Interviewer: What is the target, and where does the binder sit?

Designer: It is a bacterial acylphosphatase. The binder, a nanobody, covers two helices and nearby loops, where a hydrophobic patch lies between arginines and acidic residues. Every structure and outcome here comes from computational prediction, with no laboratory measurement behind it.

Interviewer: The target sequence is: MQSNESRRCSVSDARLHAVVHGVVQGVNFRYFTVRLAQRLNLTGWVRNLGYDKVETVAEGPRDALNAFLEELRIGPSSARVTRVDVEWQKPTHEFSDFRVTYEEW

The starting nanobody, numbered sequentially rather than by an antibody scheme, is: EVQLVESGGGLVQPGRSLTLSCAASGFSVSTYIMGWYRQAPGKQRELVAAIFRSTIYAADSVKGRFTISRDNAKNSIYLQMNSLRPEDTALYYCAADNNEAPGSDYWGQGTQVTVSS

Folding the sequences together gives this model.
């Protein structure tokens, strides 16, 4: 039995669903999110939602997701974040990169 | 011109400490996502630690042993590496990314850390 092989999927992995409210569109928020997620080695997506929200789903180590979320609460320099709605979910490991999307998830 | 220059690598015995330094020029370390990555022979490059504004992250494999820090006055970041193990042997890279501007990802040449008896 190859028990070590199956442990490459970290047991600390999680899935974050977050909706960021505020002056968050037209301020490079999605680019900010993509680069941050990629540097933290997270997978998932980010998109605009309506006119006043940015929605993201990210997967990876729980502590990396916590760092990601802390930065989403601040946003890029031109944004004004007023609220972040957060839901923690079980990871699906369905993503291979982190990118901007226009699809419903 | 943007440059990242790593230093402080070397050969050390298990259980000892090293401090890696990364001096940056051409940009301010306070405004970029700064990170340490490492690559061991035959393995993929992995994130070790990152610092951005008020946020610090360290990978599970090094948490409690390695600490990233930033000195804005010297425009540098550091990696304090304590309780070194043979599995920490790798080429360590400093990386920088301005996540508000395209085409602003930079990497140093790397500094070798070897942990061996």
């Amino acid at each position: 039995m190859q028990s070590n092989e199956s442990r490459r999927c970290s047991v600390s992995d999680a899935r974050l669903h977050a909706v960021v409210h505020g002056v968050v569109q037209g301020v490079n928020f999605r680019y900010f999110t993509v680069r941050l997620a990629q540097r933290l080695n997270l997978t998932g997506w980010v998109r605009n939602l309506g006119y006043d929200k940015v929605e993201t789903v990210a997967e990876g180590p729980r502590d990396a997701l916590n760092a990601f979320l802390e930065e989403l609460r601040i946003g890029p320099s031109s944004a004004r974040v007023t609220r972040v709605d957060v839901e923690w979910q079980k990871p699906t490991h369905e993503f291979s990169d982190f990118r901007v999307t226009y699809e419903e998830w | 011109e943007v440059q990242l220059v790593e230093s402080g690598g070397g050969l050390v015995q298990p259980g000892r400490s090293l401090t890696l330094s990364c001096a940056a020029s051409g940009f301010s370390v306070s405004t970029y996502i700064m990170g340490w990555y490492r690559q061991a022979p035959g393995k993929q490059r992995e994130l070790v630690a990152a610092i951005f504004r008020s946020t610090i992250y360290a990978a599970d494999s090094v948490k409690g042993r390695f600490t990233i820090s930033r000195d804005n006055a010297k425009n540098s970041i550091y990696l304090q590496m304590n309780s070194l193990r043979p599995e920490d042997t790798a080429l360590y890279y400093c990386a920088a990314d301005n996540n508000e501007a395209p085409g602003s990802d930079y990497w140093g040449q790397g500094t070798q850390v070897t942990v061996s008896s």

Is replacing two binder CDR3 residues, N99T with E100D, deleterious to binding?

Designer: No, it is predicted to be neutral, so the start remains the best design so far. T99 still touches target F32 and R35 but loses a hydrogen bond, and D100 lets go of target P76 and S77. New hydrogen bonds from the binder's backbone to target N28 and Y31 may compensate.

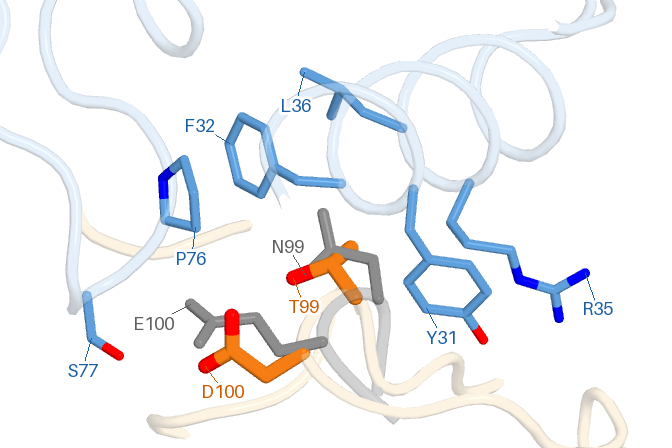
N99T and E100D near target F32, R35, P76 and S77, with old side chains gray, new ones orange and target residues blue. Throughout, dashed lines are the polar contacts of just the one model drawn; the discussion ignores those that don't recur across predictions.

Interviewer: Suppose someone swaps in A96W. Is that an upgrade?

Designer: No, a large predicted downgrade. This CDR3 alanine hydrogen-bonds to target R39 through its backbone. With tryptophan the binder cannot be placed reliably, so crowding is only a guess.

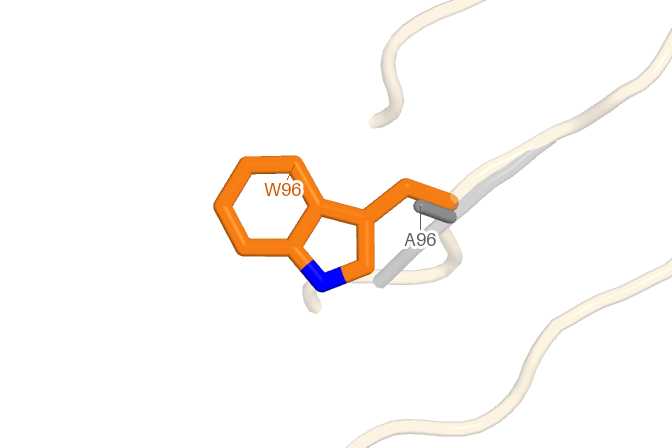
A96W laid onto the earlier design's pose, with no target residue close enough to draw.

Interviewer: What is the expected affinity change for the D105E variant?

Designer: A large increase, making it the best design so far. In CDR3, D105 only grazes target R35 and R39, whereas E105 forms salt bridges with both. The extra methylene probably supplies the reach. Binder Y37 also gains contact with target R39, although binder D97 loses its bridge there.

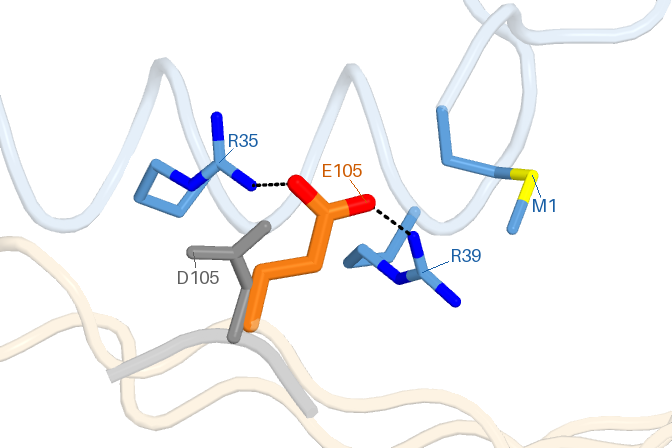
D105E beside target R35 and R39.

Interviewer: What's the verdict on I33F?

Designer: Favourable: predicted binding improves, and the replacement is kept. In CDR1, I33 rests against target L36 and R39, and phenylalanine extends to L40, apparently covering more of the hydrophobic patch. Binder D97 also regains its bridge to target R39, while binder Y37 loses its recent gains.

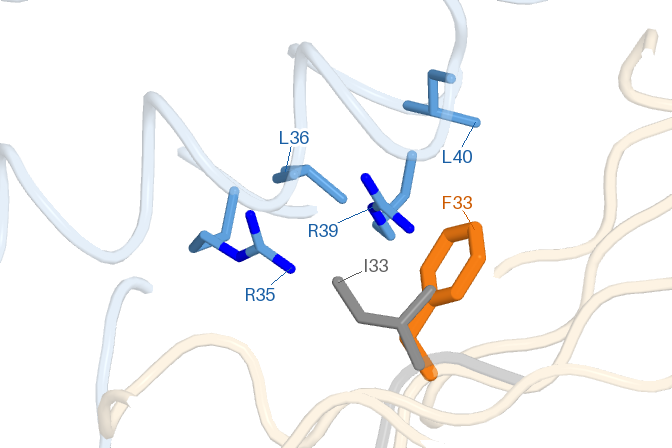
I33F with target L36, R39 and L40.

Interviewer: Is E100D without N99T deleterious?

Designer: Yes, severely so in the prediction. E100 touches target P76 and S77 and hydrogen-bonds to N28 and S77. Aspartate keeps only a bond to S77, perhaps because it is too short. The earlier pair is neutral, though, so the cost seems to depend on the surrounding sequence.

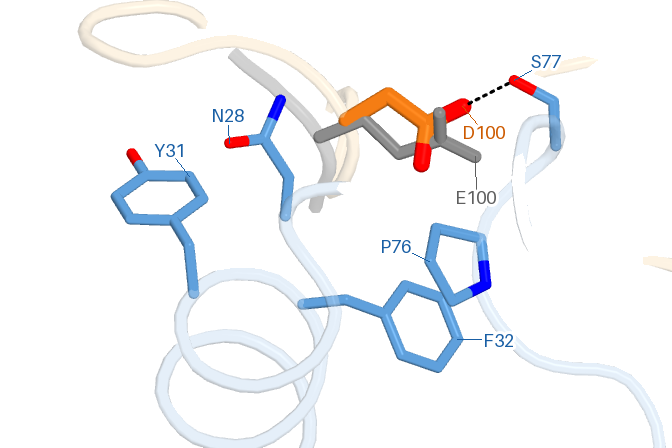
E100D near target N28, P76 and S77.

Interviewer: Would swapping in F33W and T55I be an upgrade?

Designer: No, a steep computed downgrade, with no dependable pose. Beforehand, F33 covers target L36, R39 and L40, while T55 in CDR2 touches target A67 and hydrogen-bonds to E71. Tryptophan adds bulk and isoleucine removes a hydroxyl, so either could be responsible.

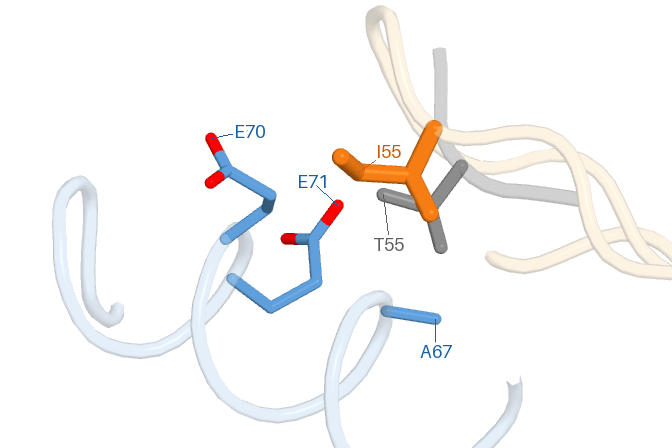
T55I beside target A67, E70 and E71.

Interviewer: What affinity change is expected for Y57V with A101Y?

Designer: A decrease. In CDR2, the smaller V57 keeps target D63 and A64 but no longer reaches L40. In CDR3, Y101 makes the same backbone hydrogen bond to target Y31 as alanine. Reduced coverage at 57 may matter, but neither replacement is isolated.

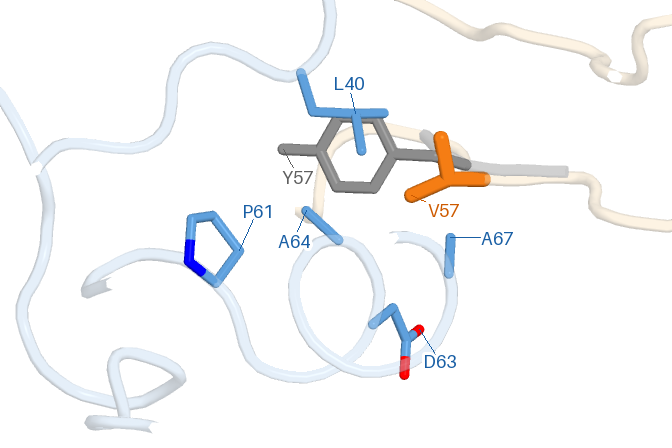
Y57V with target L40, D63 and A64.

Interviewer: And the verdict on N99Y?

Designer: Unfavourable, with weaker predicted binding. Tyrosine keeps target F32 but trades R35 for L36 and R39, while binder F33 loses target L36. The two binder rings may be competing for the same surface.

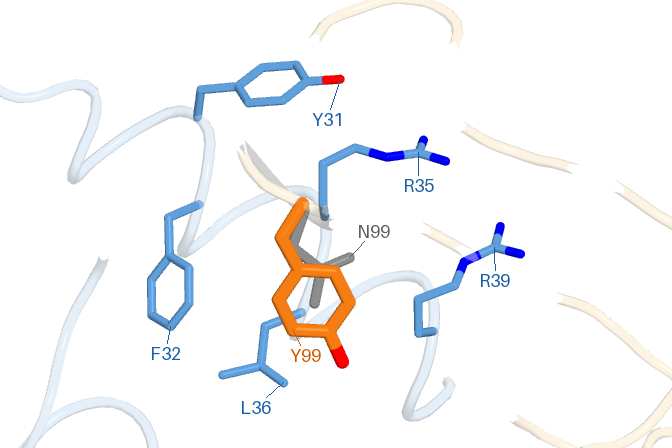
N99Y among target F32, R35, L36 and R39.

Interviewer: Is T55Y with Y57K deleterious?

Designer: Yes, it is predicted to be highly deleterious. The pose shifts: position 55 leaves target A67 and E71 for L40, D63 and A64, the former partners of binder Y57. K57 instead hydrogen-bonds to target N41 and the R39 backbone. Binder F33 loses both target leucines, which plausibly contributes.

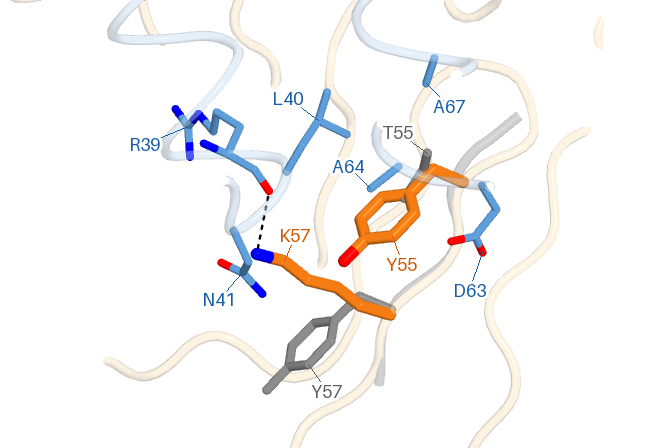
T55Y and Y57K near target R39, L40, N41 and D63, with the old binder laid onto the new pose.

Interviewer: Suppose D97W goes in. An upgrade?

Designer: No, a major downgrade in modelled binding. This CDR3 aspartate forms salt bridges with target R35 and R39, whereas tryptophan merely leans on R39. The missing charge is the likely cause, though binder E100 also loses its bond to target N28.

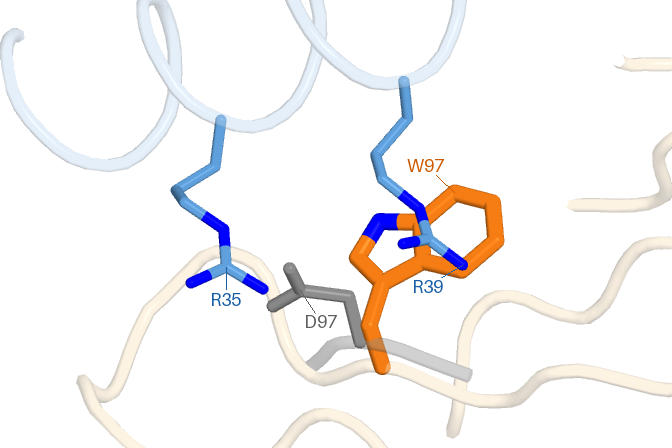
D97W beside target R35 and R39.

Interviewer: What is the expected affinity change for D97E with N99L?

Designer: An increase, and both join D105E and I33F in the best design so far. E97 keeps both salt bridges and adds packing against target R35. L99 retains target F32 and R35 and adds L36, which binder F52 releases. A longer acid and a hydrophobic side chain both seem to suit this helix, but the credit cannot be divided.

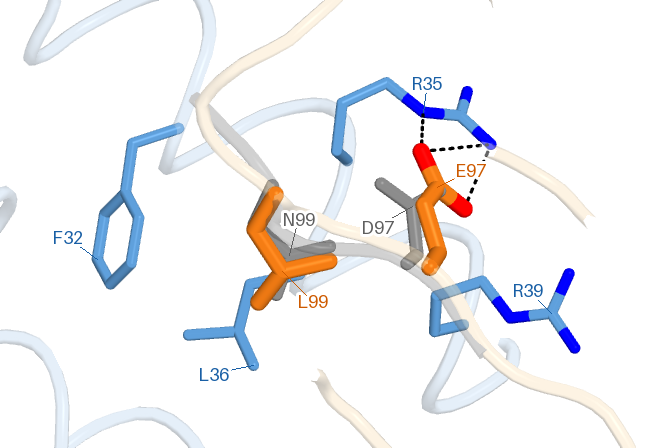
D97E and N99L with target F32, R35, L36 and R39.

Interviewer: What's the verdict on A95W?

Designer: Unfavourable: computed binding weakens. At the base of CDR3, alanine hardly reaches target R39, and tryptophan lies against it. However, binder E97 loses its packing against target R35, suggesting that the bulk disturbs a neighbour.

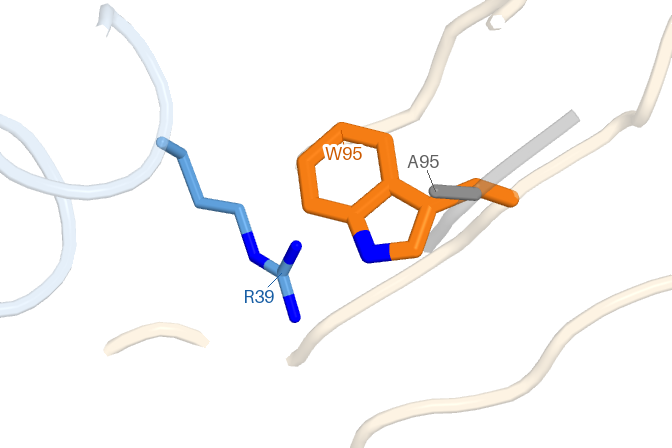
A95W beside target R39.

Interviewer: Is F52Y deleterious?

Designer: No, it is predicted to be neutral, and F52 stays. Either ring in this CDR2 position contacts target F32 and E71, and the added hydroxyl finds no evident partner.

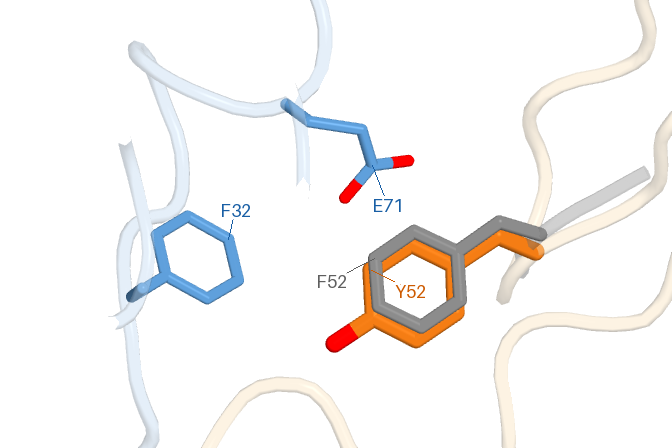
F52Y with target F32 and E71.

Interviewer: Would swapping in A101L be an upgrade?

Designer: No, the prediction is more of a wash, so alanine stays. In this design either residue only brushes target Y31, and the larger side chain seems to have little to grip.

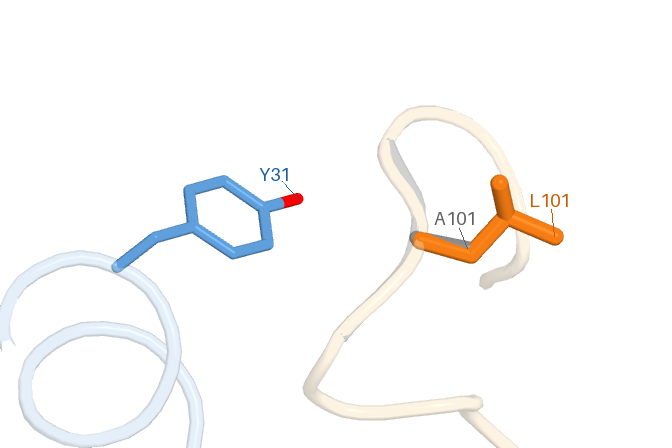
A101L near target Y31.

Interviewer: How is affinity expected to change for R53H with E100L?

Designer: It decreases. In CDR2, R53 forms a salt bridge with target E71, touches I74 and hydrogen-bonds to the G75 backbone. Histidine only touches and hydrogen-bonds to E71. L100 contacts target F32 and P76 but gives up the bonds to N28 and S77. Either loss could explain the result.

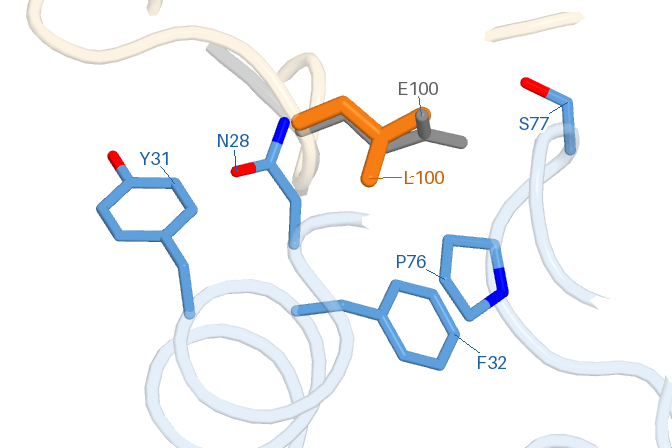
E100L near target N28, F32, P76 and S77.

Interviewer: Your verdict on Y57M with E97D?

Designer: Neutral. Predicted binding is about the same, and neither is kept. Here Y57 touches only target D63 and A64, and methionine adds L40 and A67. D97 keeps both salt bridges but loses packing against target R35. A gain and a loss may cancel, or both may be minor.

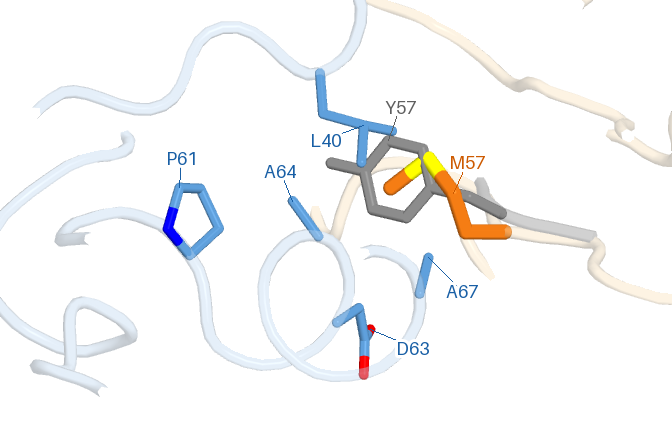
Y57M among target L40, D63, A64 and A67.

Interviewer: Is L99I with E100A deleterious?

Designer: Yes, modelled binding weakens. I99 touches target F32, R35 and L36 just as leucine does, but A100 loses target N28, P76 and S77 and merely skims Y31. That points toward the missing glutamate without isolating it.

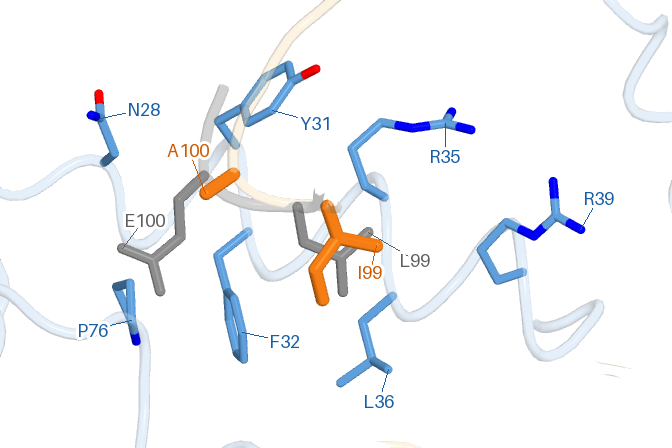
L99I and E100A near target Y31, F32, R35, L36 and P76.

Interviewer: Suppose someone swaps in R53N and T55K. Is that an upgrade?

Designer: No, a predicted downgrade. N53 hydrogen-bonds to target E71 but lacks arginine's salt bridge and its reach to I74 and G75. K55 scarcely meets target E71, whereas threonine hydrogen-bonds to both E70 and E71. An opposite charge nearby seems insufficient without the geometry to pair.

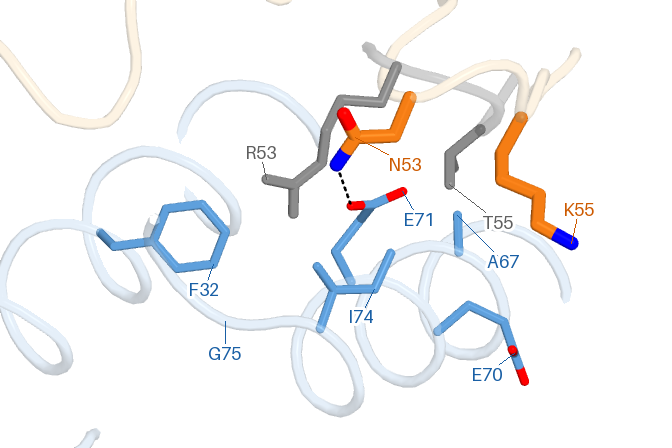
R53N and T55K with target E70, E71, I74 and G75.

Interviewer: What is the expected affinity change for F33D with F52Y?

Designer: A large decrease, with no trustworthy pose to inspect. Since F52Y alone is neutral, suspicion falls on F33D, which would put a charge where phenylalanine covers target L36 and L40.

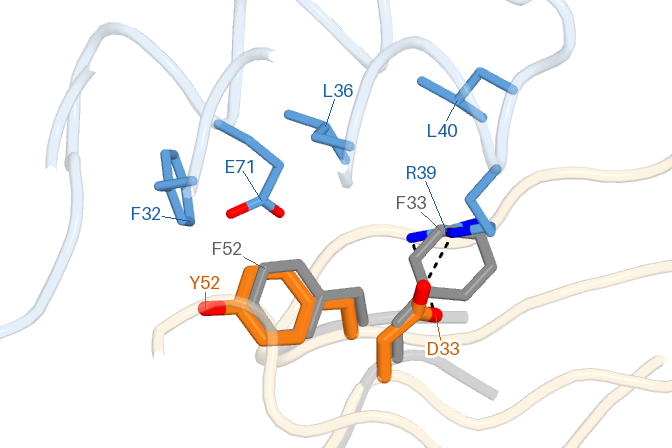
F33D and F52Y near target F32, L36, R39, L40 and E71.

Interviewer: Which design is best overall?

Designer: The one carrying I33F, D97E, N99L and D105E. Its predicted binding is far better than the start's, and its interface is modelled with confidence.

Its sequence is: EVQLVESGGGLVQPGRSLTLSCAASGFSVSTYFMGWYRQAPGKQRELVAAIFRSTIYAADSVKGRFTISRDNAKNSIYLQMNSLRPEDTALYYCAAENLEAPGSEYWGQGTQVTVSS

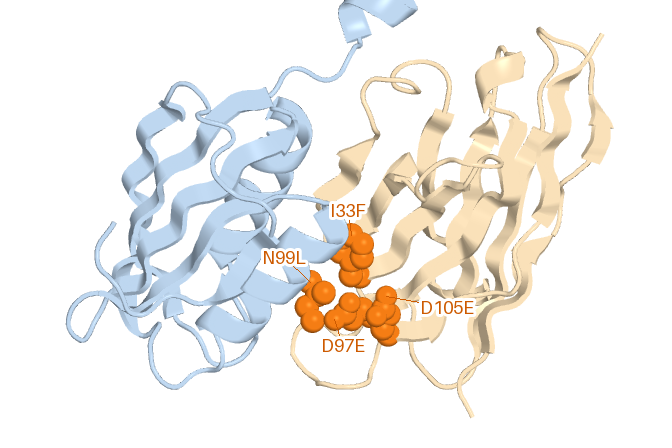
The final complex, with the target pale blue, the binder pale orange and side chains that differ from the start as orange spheres.

Interviewer: So what does this target want from a binder?

Designer: The predictions favour acids facing target R35 and R39: glutamate at binder 105, and glutamate or aspartate at 97. They favour hydrophobic cover over target F32, L36 and L40, from phenylalanine at binder 33, leucine at 99 and phenylalanine or tyrosine at 52.

Around that core, they favour keeping binder R53 and T55 against target E71, and binder E100 against the target's P76 and S77 loop, although much of that evidence comes from paired replacements. Binder 57 seems to accept tyrosine or methionine, and 101 tolerates leucine.

They argue against tryptophan at binder 95, 96 or 97, tyrosine at 99, and probably a charge at 33, extra bulk at 55 or a shorter side chain at 100. Added size appears to help where it reaches a compatible partner while leaving the main contacts in place.